# Substitutions in a minibinder against a Myxococcales porin

The starting design was an 86-residue minibinder directed at a porin from a Myxococcales bacterium, of which the sequence shown may be a single domain.

Target: MTIAGVASGSGTDIPADNWRPTADVGYAVSMGEMRGKINTATVQLKLEYANDVRSSAGTIAIGNTISANGMLDPTTTTDISTLRAYRFWRPVWNIIGDGTNLACCAVGGAVAVFKA

Starting binder: QRELSREEGKVAHYVFAEIVSNPELAERLLEDPEFLRFLRERYSREAVEYILRLIRRVAEAYSSGEYEVEVDLDFEPPEELEEILR

Predicted complex (target, then binder):
């Protein structure tokens, strides 16, 4: 998918897939990739959680940050149990720009969540 | 961080999608000489190492019941790879 953002600092969270009900989850395995970077762009795969899909309660970073084109090594995030306190979760891409220029890239990723 | 070819990235995604619902398959592939030969004959050493590391992380998982995968579905895997993963 192609993502874009301008915001520096915490950046912008862009949904990677639909919200889904939270199950009894413990950890995640993930992979991620950036291609076609335009301007300064840093991306990271996260899991977003909420009790109301219109009001995000927060995120958990599950991948390392990606600042150049390429694939990250696969990552295991050993504690995503915070999700169990919330009714819904979804994968998101965070993109951090420089605050001025439009950061843009193609991203691809996958995440599997597992019971502890 | 690794810069894999577009095909190598798609193969990694395909393998990930096939094994996240099947931890027994992940464990088998790590010791399957036909799979290892298939990968080494077709892909760079970096891609093979990436794919094997990915499989190992999934094989260490405790349960196959609660997982989500975002997969690029426009990739058609080589027939030999489909047979090996079957």
């Amino acid at each position: 998918m192609t993502i874009a953002g301008v915001a520096s600092g915490s950046g912008t969270d862009i949904p990677a897939d639909n919200w889904r009900p939270t199950a009894d989850v413990g950890y995640a395995v993930s992979m991620g990739e950036m291609r076609g970077k335009i301007n300064t762009a840093t991306v990271q795969l996260k899991l977003e959680y909420a009790n109301d899909v219109r009001s995000s309660a927060g995120t958990i970073a599950i991948g390392n940050t990606i600042s150049a084109n390429g694939m990250l090594d696969p990552t295991t995030t050993t504690d995503i149990s915070t999700l169990r306190a919330y009714r819904f979760w979804r994968p998101v891409w965070n993109i951090i720009g420089d605050g001025t220029n439009l950061a843009c890239c193609a991203v691809g990723g996958a995440v599997a969540v597992f019971k502890a | 961080q690794r810069e894999l070819s577009r095909e190598e990235g798609k193969v990694a995604h395909y393998v990930f999608a096939e094994i996240v619902s099947n931890p027994e398959l992940a464990e088998r592939l790590l010791e399957d000489p036909e799979f290892l030969r298939f990968l080494r004959e077709r892909y760079s050493r970096e891609a093979v190492e990436y794919i094997l590391r990915l499989i190992r992380r999934v094989a260490e998982a405790y349960s196959s019941g609660e997982y989500e995968v975002e997969v690029d579905l426009d990739f058609e895997p080589p027939e030999e790879l489909e047979e090996i993963l079957r």

Binder helices 1 and 4 lay over a largely nonpolar patch that included target V29, M31, P74 and A112. The binder's N-terminus ran along target loop 68–73, and its first strand lay near target A110, A112, R20 and W89. All structures and binding effects described here came from calculation, with none measured experimentally. Each mutant was made from, and compared with, the best design at that point, called the parent.

## Y50R/E70V

Binder Y50 packed against target M31 and residues 71–74 and hydrogen-bonded to the L72 backbone, while binder E70 only grazed target W93 and nearby residues. Predicted affinity fell sharply, and the mutant could not be placed reliably. Losing the well-packed ring was a plausible cause, although the substitutions were not tested separately.

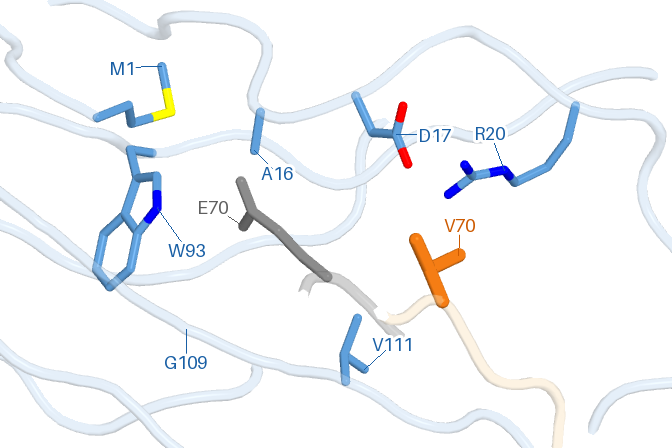
E70V near target W93 and G109, with the mutant overlaid on the parent's pose (old side chain gray, new orange, target residues blue). Here and below, any dashes link polar atoms that lie close in one sampled model; the text goes by what most predictions agree on, which may be fewer bonds.

## L54F/A61S

On binder helix 4, L54 contacted target M31 and P74, and A61 contacted target Y27 and F114. The pair was disfavored by the calculation and gave no dependable pose. Either extra bulk at 54 or a hydroxyl against the aromatic rings could have been responsible.

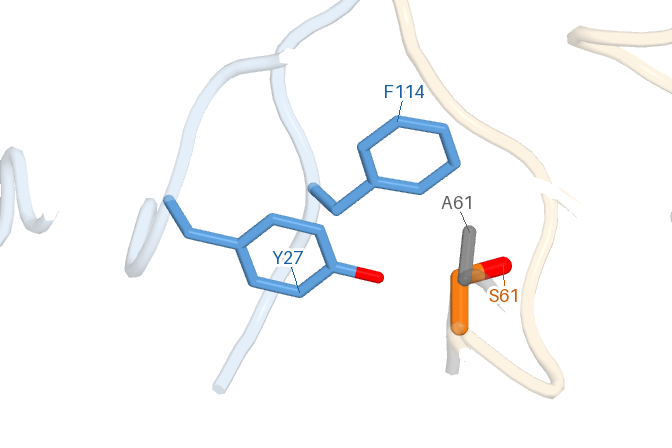
A61S beside target Y27 and F114.

## R2H

Binder R2 formed a salt bridge with target D73 and a backbone hydrogen bond with target M71. Histidine left predicted affinity essentially unchanged, and the parent was retained. H2 packed against D73, which may have compensated for the lost bonds.

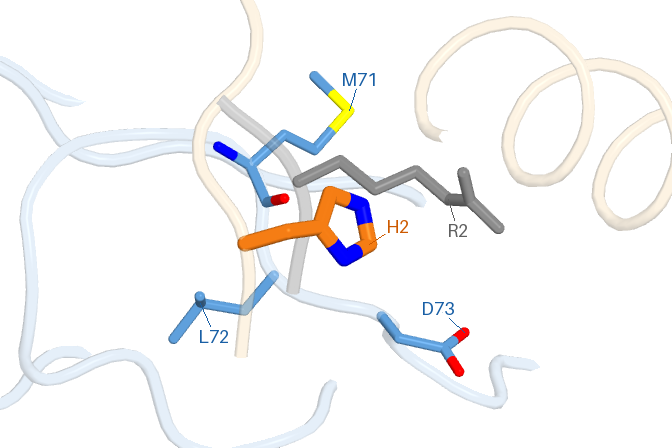
R2H with target M71, L72 and D73.

## R53K/E70Q

Binder R53 paired with target D73 and rested on P74, whereas binder E70 made only marginal contact. This mutant was a better predicted binder and became the parent. K53 preserved both interactions. Q70 packed against and hydrogen-bonded to target W93, and its backbone bonded to target G109; binder V71 also reached target G108. A neutral amide may have suited this surface better than a carboxylate, though neither substitution was isolated.

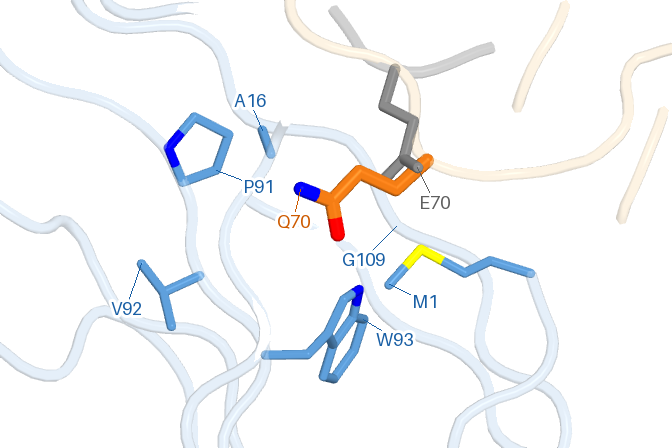
E70Q near target W93 and G109, with the previous binder overlaid on the new pose.

## A12V/R57N

Binder A12 lightly touched target M31, and binder R57 lay against target V29. Together the substitutions were predicted to impair binding. V12 packed on target M31 and M71, and N57 bonded to the target T75 backbone, but the binder shifted and its strand lost bonds to target R20 and V113. Those losses probably outweighed the local gains.

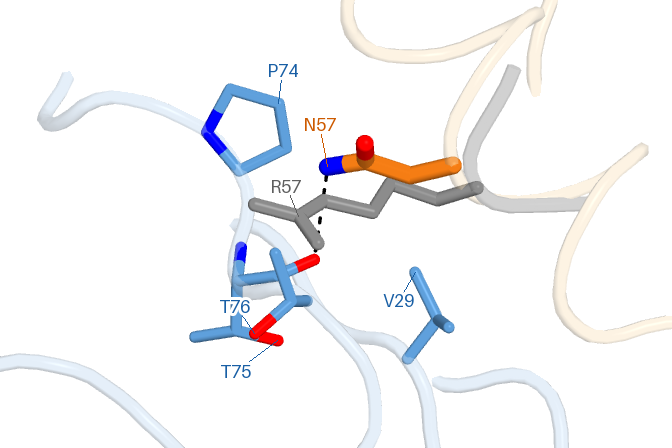
R57N among target V29, P74, T75 and T76.

## V58W

Binder V58, on helix 4, packed against target F114. Tryptophan was strongly disfavored by the calculation, and no reliable complex emerged. The indole was probably too large for the space between helix and target.

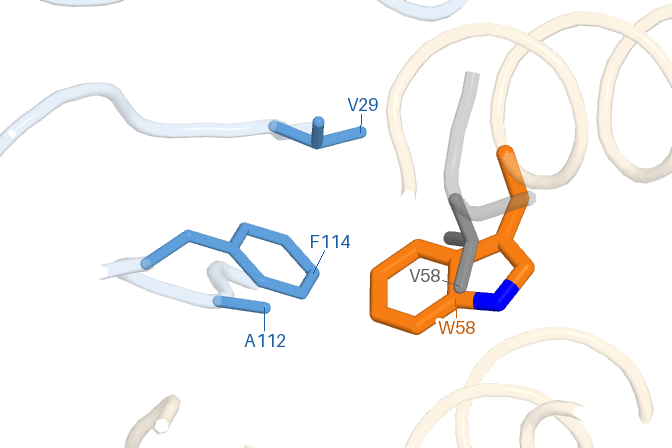
V58W with target V29, A112 and F114.

## R2M

Methionine replaced binder R2, the partner of target D73 and M71. Predicted affinity fell. M2 only brushed target residues 70–72, while binder K53 lost its own salt bridge to D73 and binder Q1 its bond to target N69. Unlike histidine, methionine apparently offered nothing to hold the terminus against D73.

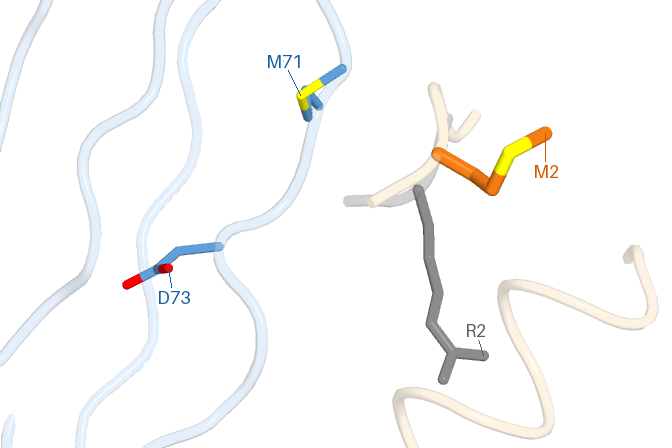
R2M near target M71 and D73.

## F16H

Binder F16 projected from helix 1 onto target V29, M31, A110, V111 and A112. The histidine mutant was a much poorer predicted binder, with no trustworthy pose. A smaller, polar ring was probably ill suited to this hydrophobic patch.

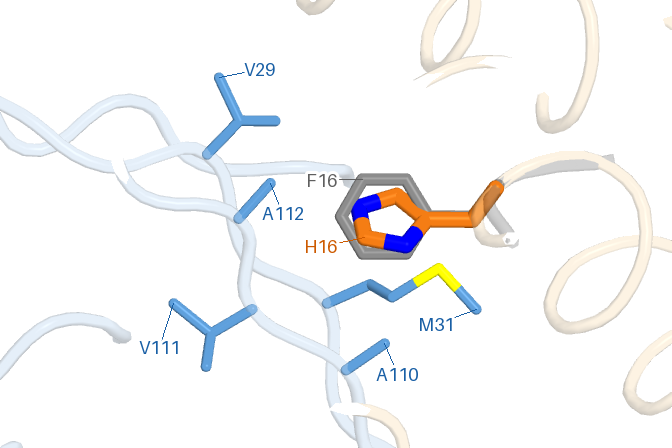
F16H over target V29, M31 and A110–A112.

## Q1N/Q70M

Binder Q1 hydrogen-bonded to the backbone of target A68 and N69, and binder Q70 bonded to target W93 and G109. The calculation showed no clear preference, so the parent was kept. N1 retained the A68 bond, while M70 merely skimmed target G109 and A110. The hydrogen bonds of Q70 therefore appeared dispensable in this context.

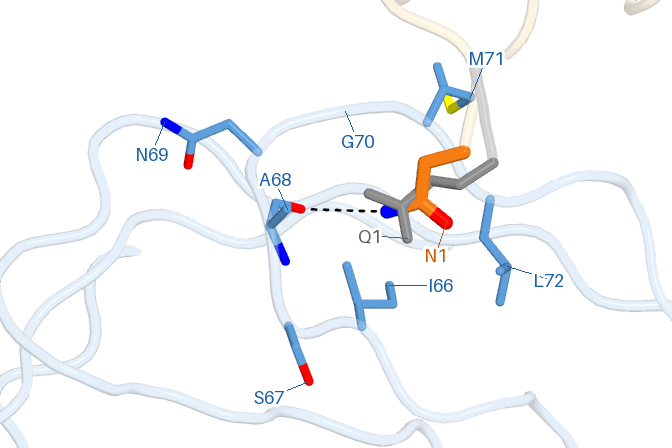
Q1N alongside target loop I66–L72.

## F16Y/L54T

Binder F16 and L54 both contacted target M31, with F16 also reaching V29 and A110–A112, and L54 reaching P74. Predicted affinity dropped steeply, and the binding mode was uncertain. Both substitutions brought hydroxyls to a nonpolar surface, where burying them would probably be costly.

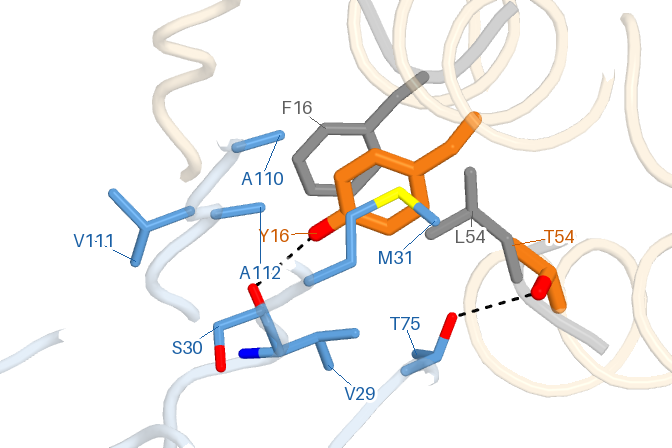
F16Y and L54T near target V29, M31 and A110–A112.

## F16L

Leucine replaced binder F16 over target V29, M31 and A110–A112. This was predicted to impair binding severely, and the binder found no well-defined position. Hydrophobicity alone thus seemed insufficient; taken with F16H, the result suggested that the patch needed a broad, nonpolar ring.

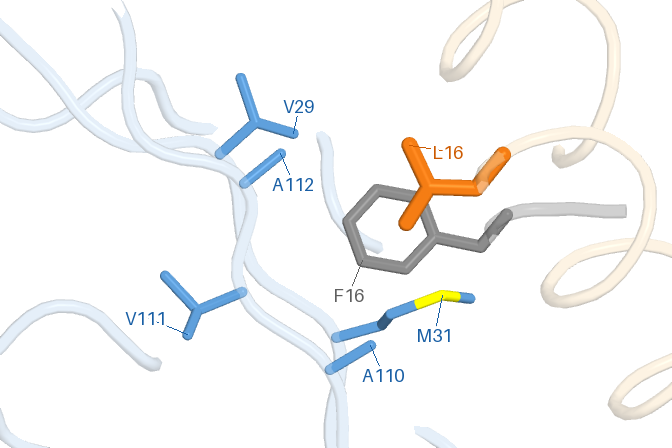
F16L facing target V29, M31 and A110–A112.

## A12S/L54P

Binder A12 sat at the edge of target M31, while binder L54 packed on both M31 and P74. The calculation heavily disfavored the pair and yielded no credible pose. Proline could have disrupted helix 4 as well as removing leucine's packing, though a contribution from S12 was not excluded.

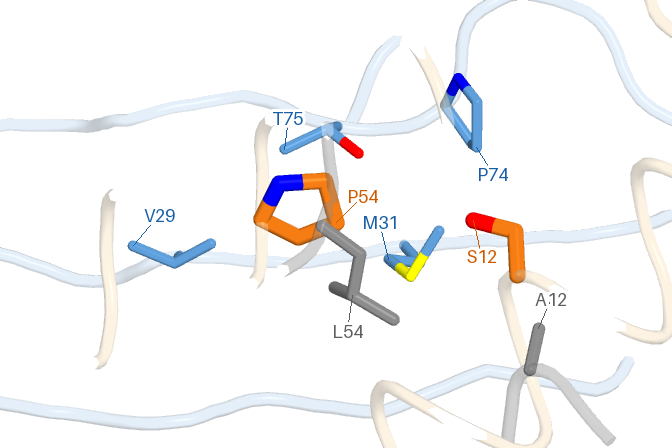
L54P and A12S near target V29, M31 and P74.

## R2E/H13A

Binder R2 paired with target D73, and binder H13 packed on target M31 and G109. The mutant was a poorer predicted binder. Both new residues made only slight contact, and the pose shifted, separating binder Y50 from target L72 and binder R57 from target V29. Repulsion between E2 and D73, the missing histidine ring, or both may have been responsible.

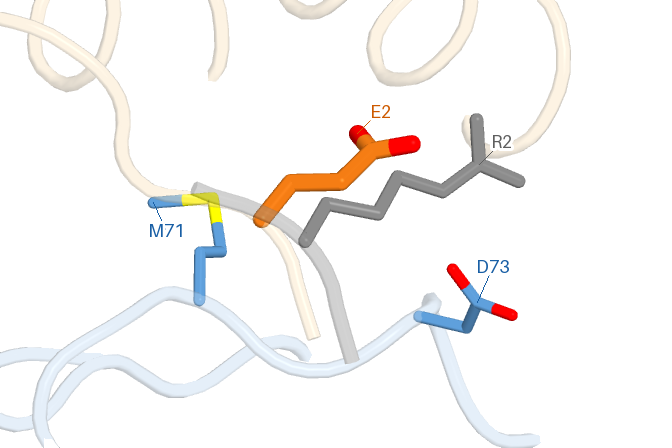
R2E near target M71 and D73.

## Y67E/V69Y

In the binder strand, Y67 packed on target A110 and made a backbone hydrogen bond to target R20, while V69 scarcely reached target G109. Predicted affinity rose, and both substitutions were carried forward. E67 made little contact, but Y69 packed among target A16, P91, G109 and V111, hydrogen-bonded to W93 and paired its backbone with V111. Filling this site probably outweighed the lost contacts, including the bond from binder Q70 to G109, although V69Y was not tested alone.

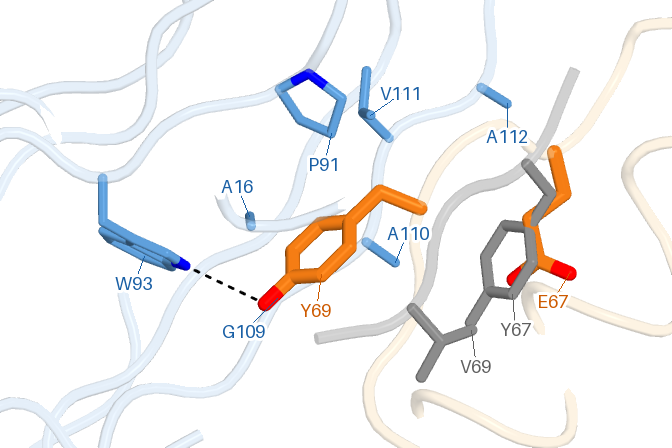
V69Y and Y67E with target A16, P91, W93 and G109–A112.

## S63I/Y69S

Binder S63 lay loosely beside target F114 and K115, whereas binder Y69 filled the site by target P91 and W93. These substitutions were disfavored by the calculation. I63 had no persistent target contact. S69 kept the backbone bond to target V111 and engaged R20 and W89, but this apparently could not replace the ring's packing and its bond to W93.

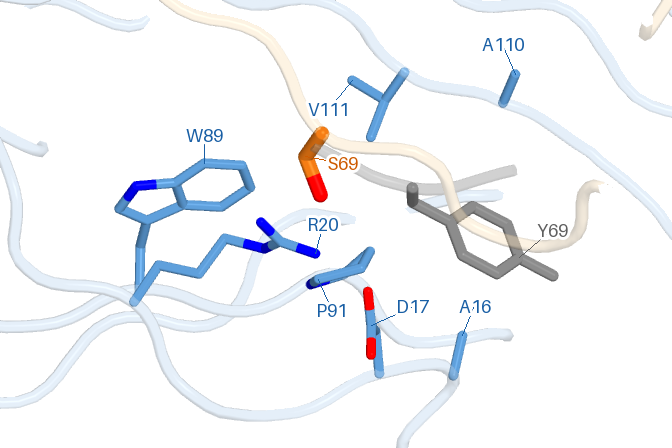
Y69S with target R20, W89, P91 and V111.

## V58T/Y69F

Binder V58 rested on target F114, and binder Y69 contacted target A16, P91, G109, V111 and W93. Predicted affinity fell substantially. T58 hardly touched the target, and F69 retained only packing on V111. The tyrosine hydroxyl may have anchored the ring, but since the serine-containing mutant suffered less, V58T may also have contributed.

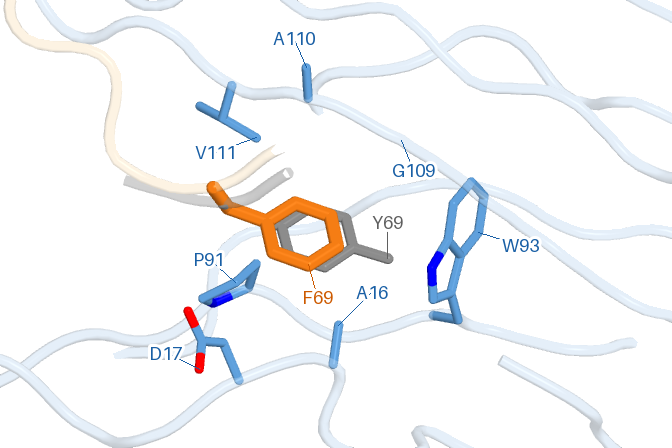
Y69F with target A16, P91, W93 and V111.

## E68V

Binder E68 formed a salt bridge with target R20 and packed on W89 and V113. Valine was predicted to improve binding, and this mutant became the parent. V68 kept the packing and added both side-chain contact and a backbone hydrogen bond with target V111, while binder E66 took up the salt bridge to R20. A β-branched, nonpolar residue probably suited both the strand conformation and its hydrophobic neighbors.

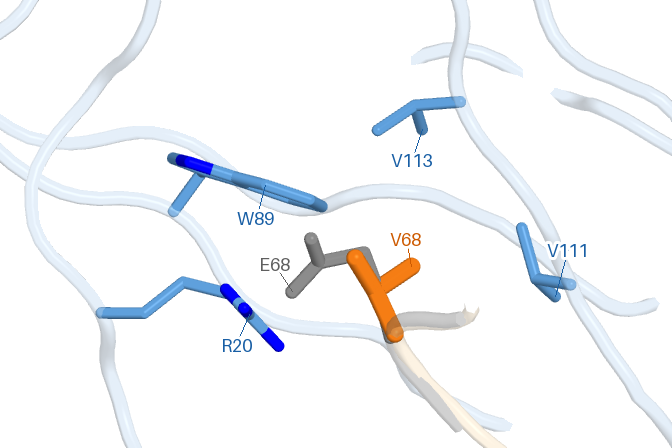
E68V among target R20, W89, V111 and V113.

## R57K/A61Y

Binder R57 packed on target V29. Binder A61 sat against target Y27 and F114, with a backbone hydrogen bond to Y27. The mutant was a far poorer predicted binder. K57 contacted target T75 instead, and Y61 spread over target Y27, V29, T77 and F114, but the binder's N-terminus lost contacts with target residues 69–71. The large ring may have wedged the helix outward, loosening the far end of the interface.

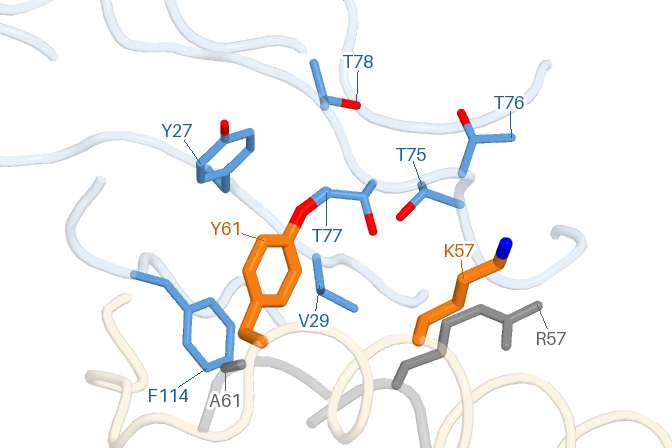
A61Y and R57K with target Y27, V29, T75–T78 and F114.

## S63D/Q70E

Binder S63 grazed target F114, and binder Q70 now packed on target A110. The pair was predicted to impair binding markedly. D63 and E70 made only faint contacts, and binder K53 lost its packing on target D73. These small changes did not explain so large an effect, though partly burying unpaired carboxylates could have been costly.

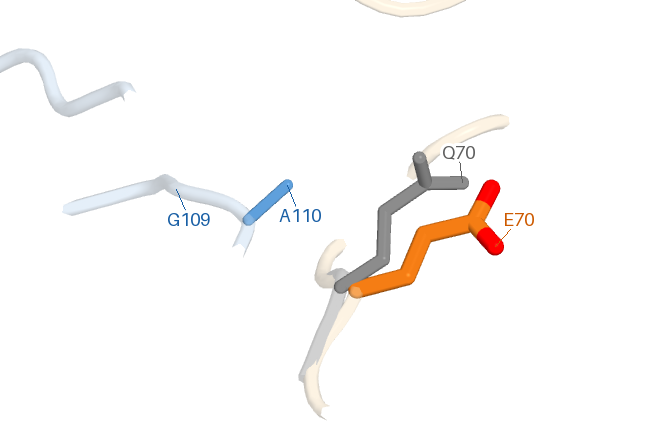
Q70E beside target G109 and A110.

## The best design and what the target favors

The best design combined R53K/Y67E/E68V/V69Y/E70Q. It was a much better predicted binder than the starting design, and its interface was modelled with confidence.

Final binder: QRELSREEGKVAHYVFAEIVSNPELAERLLEDPEFLRFLRERYSREAVEYILKLIRRVAEAYSSGEEVYQVDLDFEPPEELEEILR

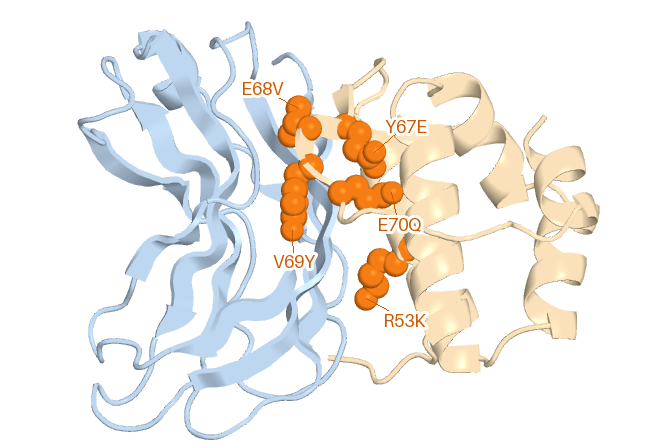
The final complex, with the target pale blue, the binder pale orange and side chains differing from the start as orange spheres.

The predictions favored a closely fitted nonpolar center around target V29, M31 and A110–A112. Binder F16 was the clearest requirement, since neither histidine nor leucine could replace it. Binder H13, Y50, L54 and R57 also covered this region, although they were changed only in pairs. Near target F114, compact nonpolar residues, V58 and A61, were preferred. At target D73, the calculation favored a basic residue at binder position 53 and arginine or histidine at position 2.

Every gain in predicted affinity involved the binder strand. The favored arrangement paired its backbone with target G109, V111 and V113, with E66 opposite target R20, valine at 68, tyrosine at 69 reaching target W93, and a neutral residue at 70. The predictions argued against polar groups in the hydrophobic center, proline in helix 4, large rings at 58 or 61, and added acidic residues at 2 or at 63 and 70 together. Extra local contacts were not favored when they came at the cost of contacts elsewhere along the interface.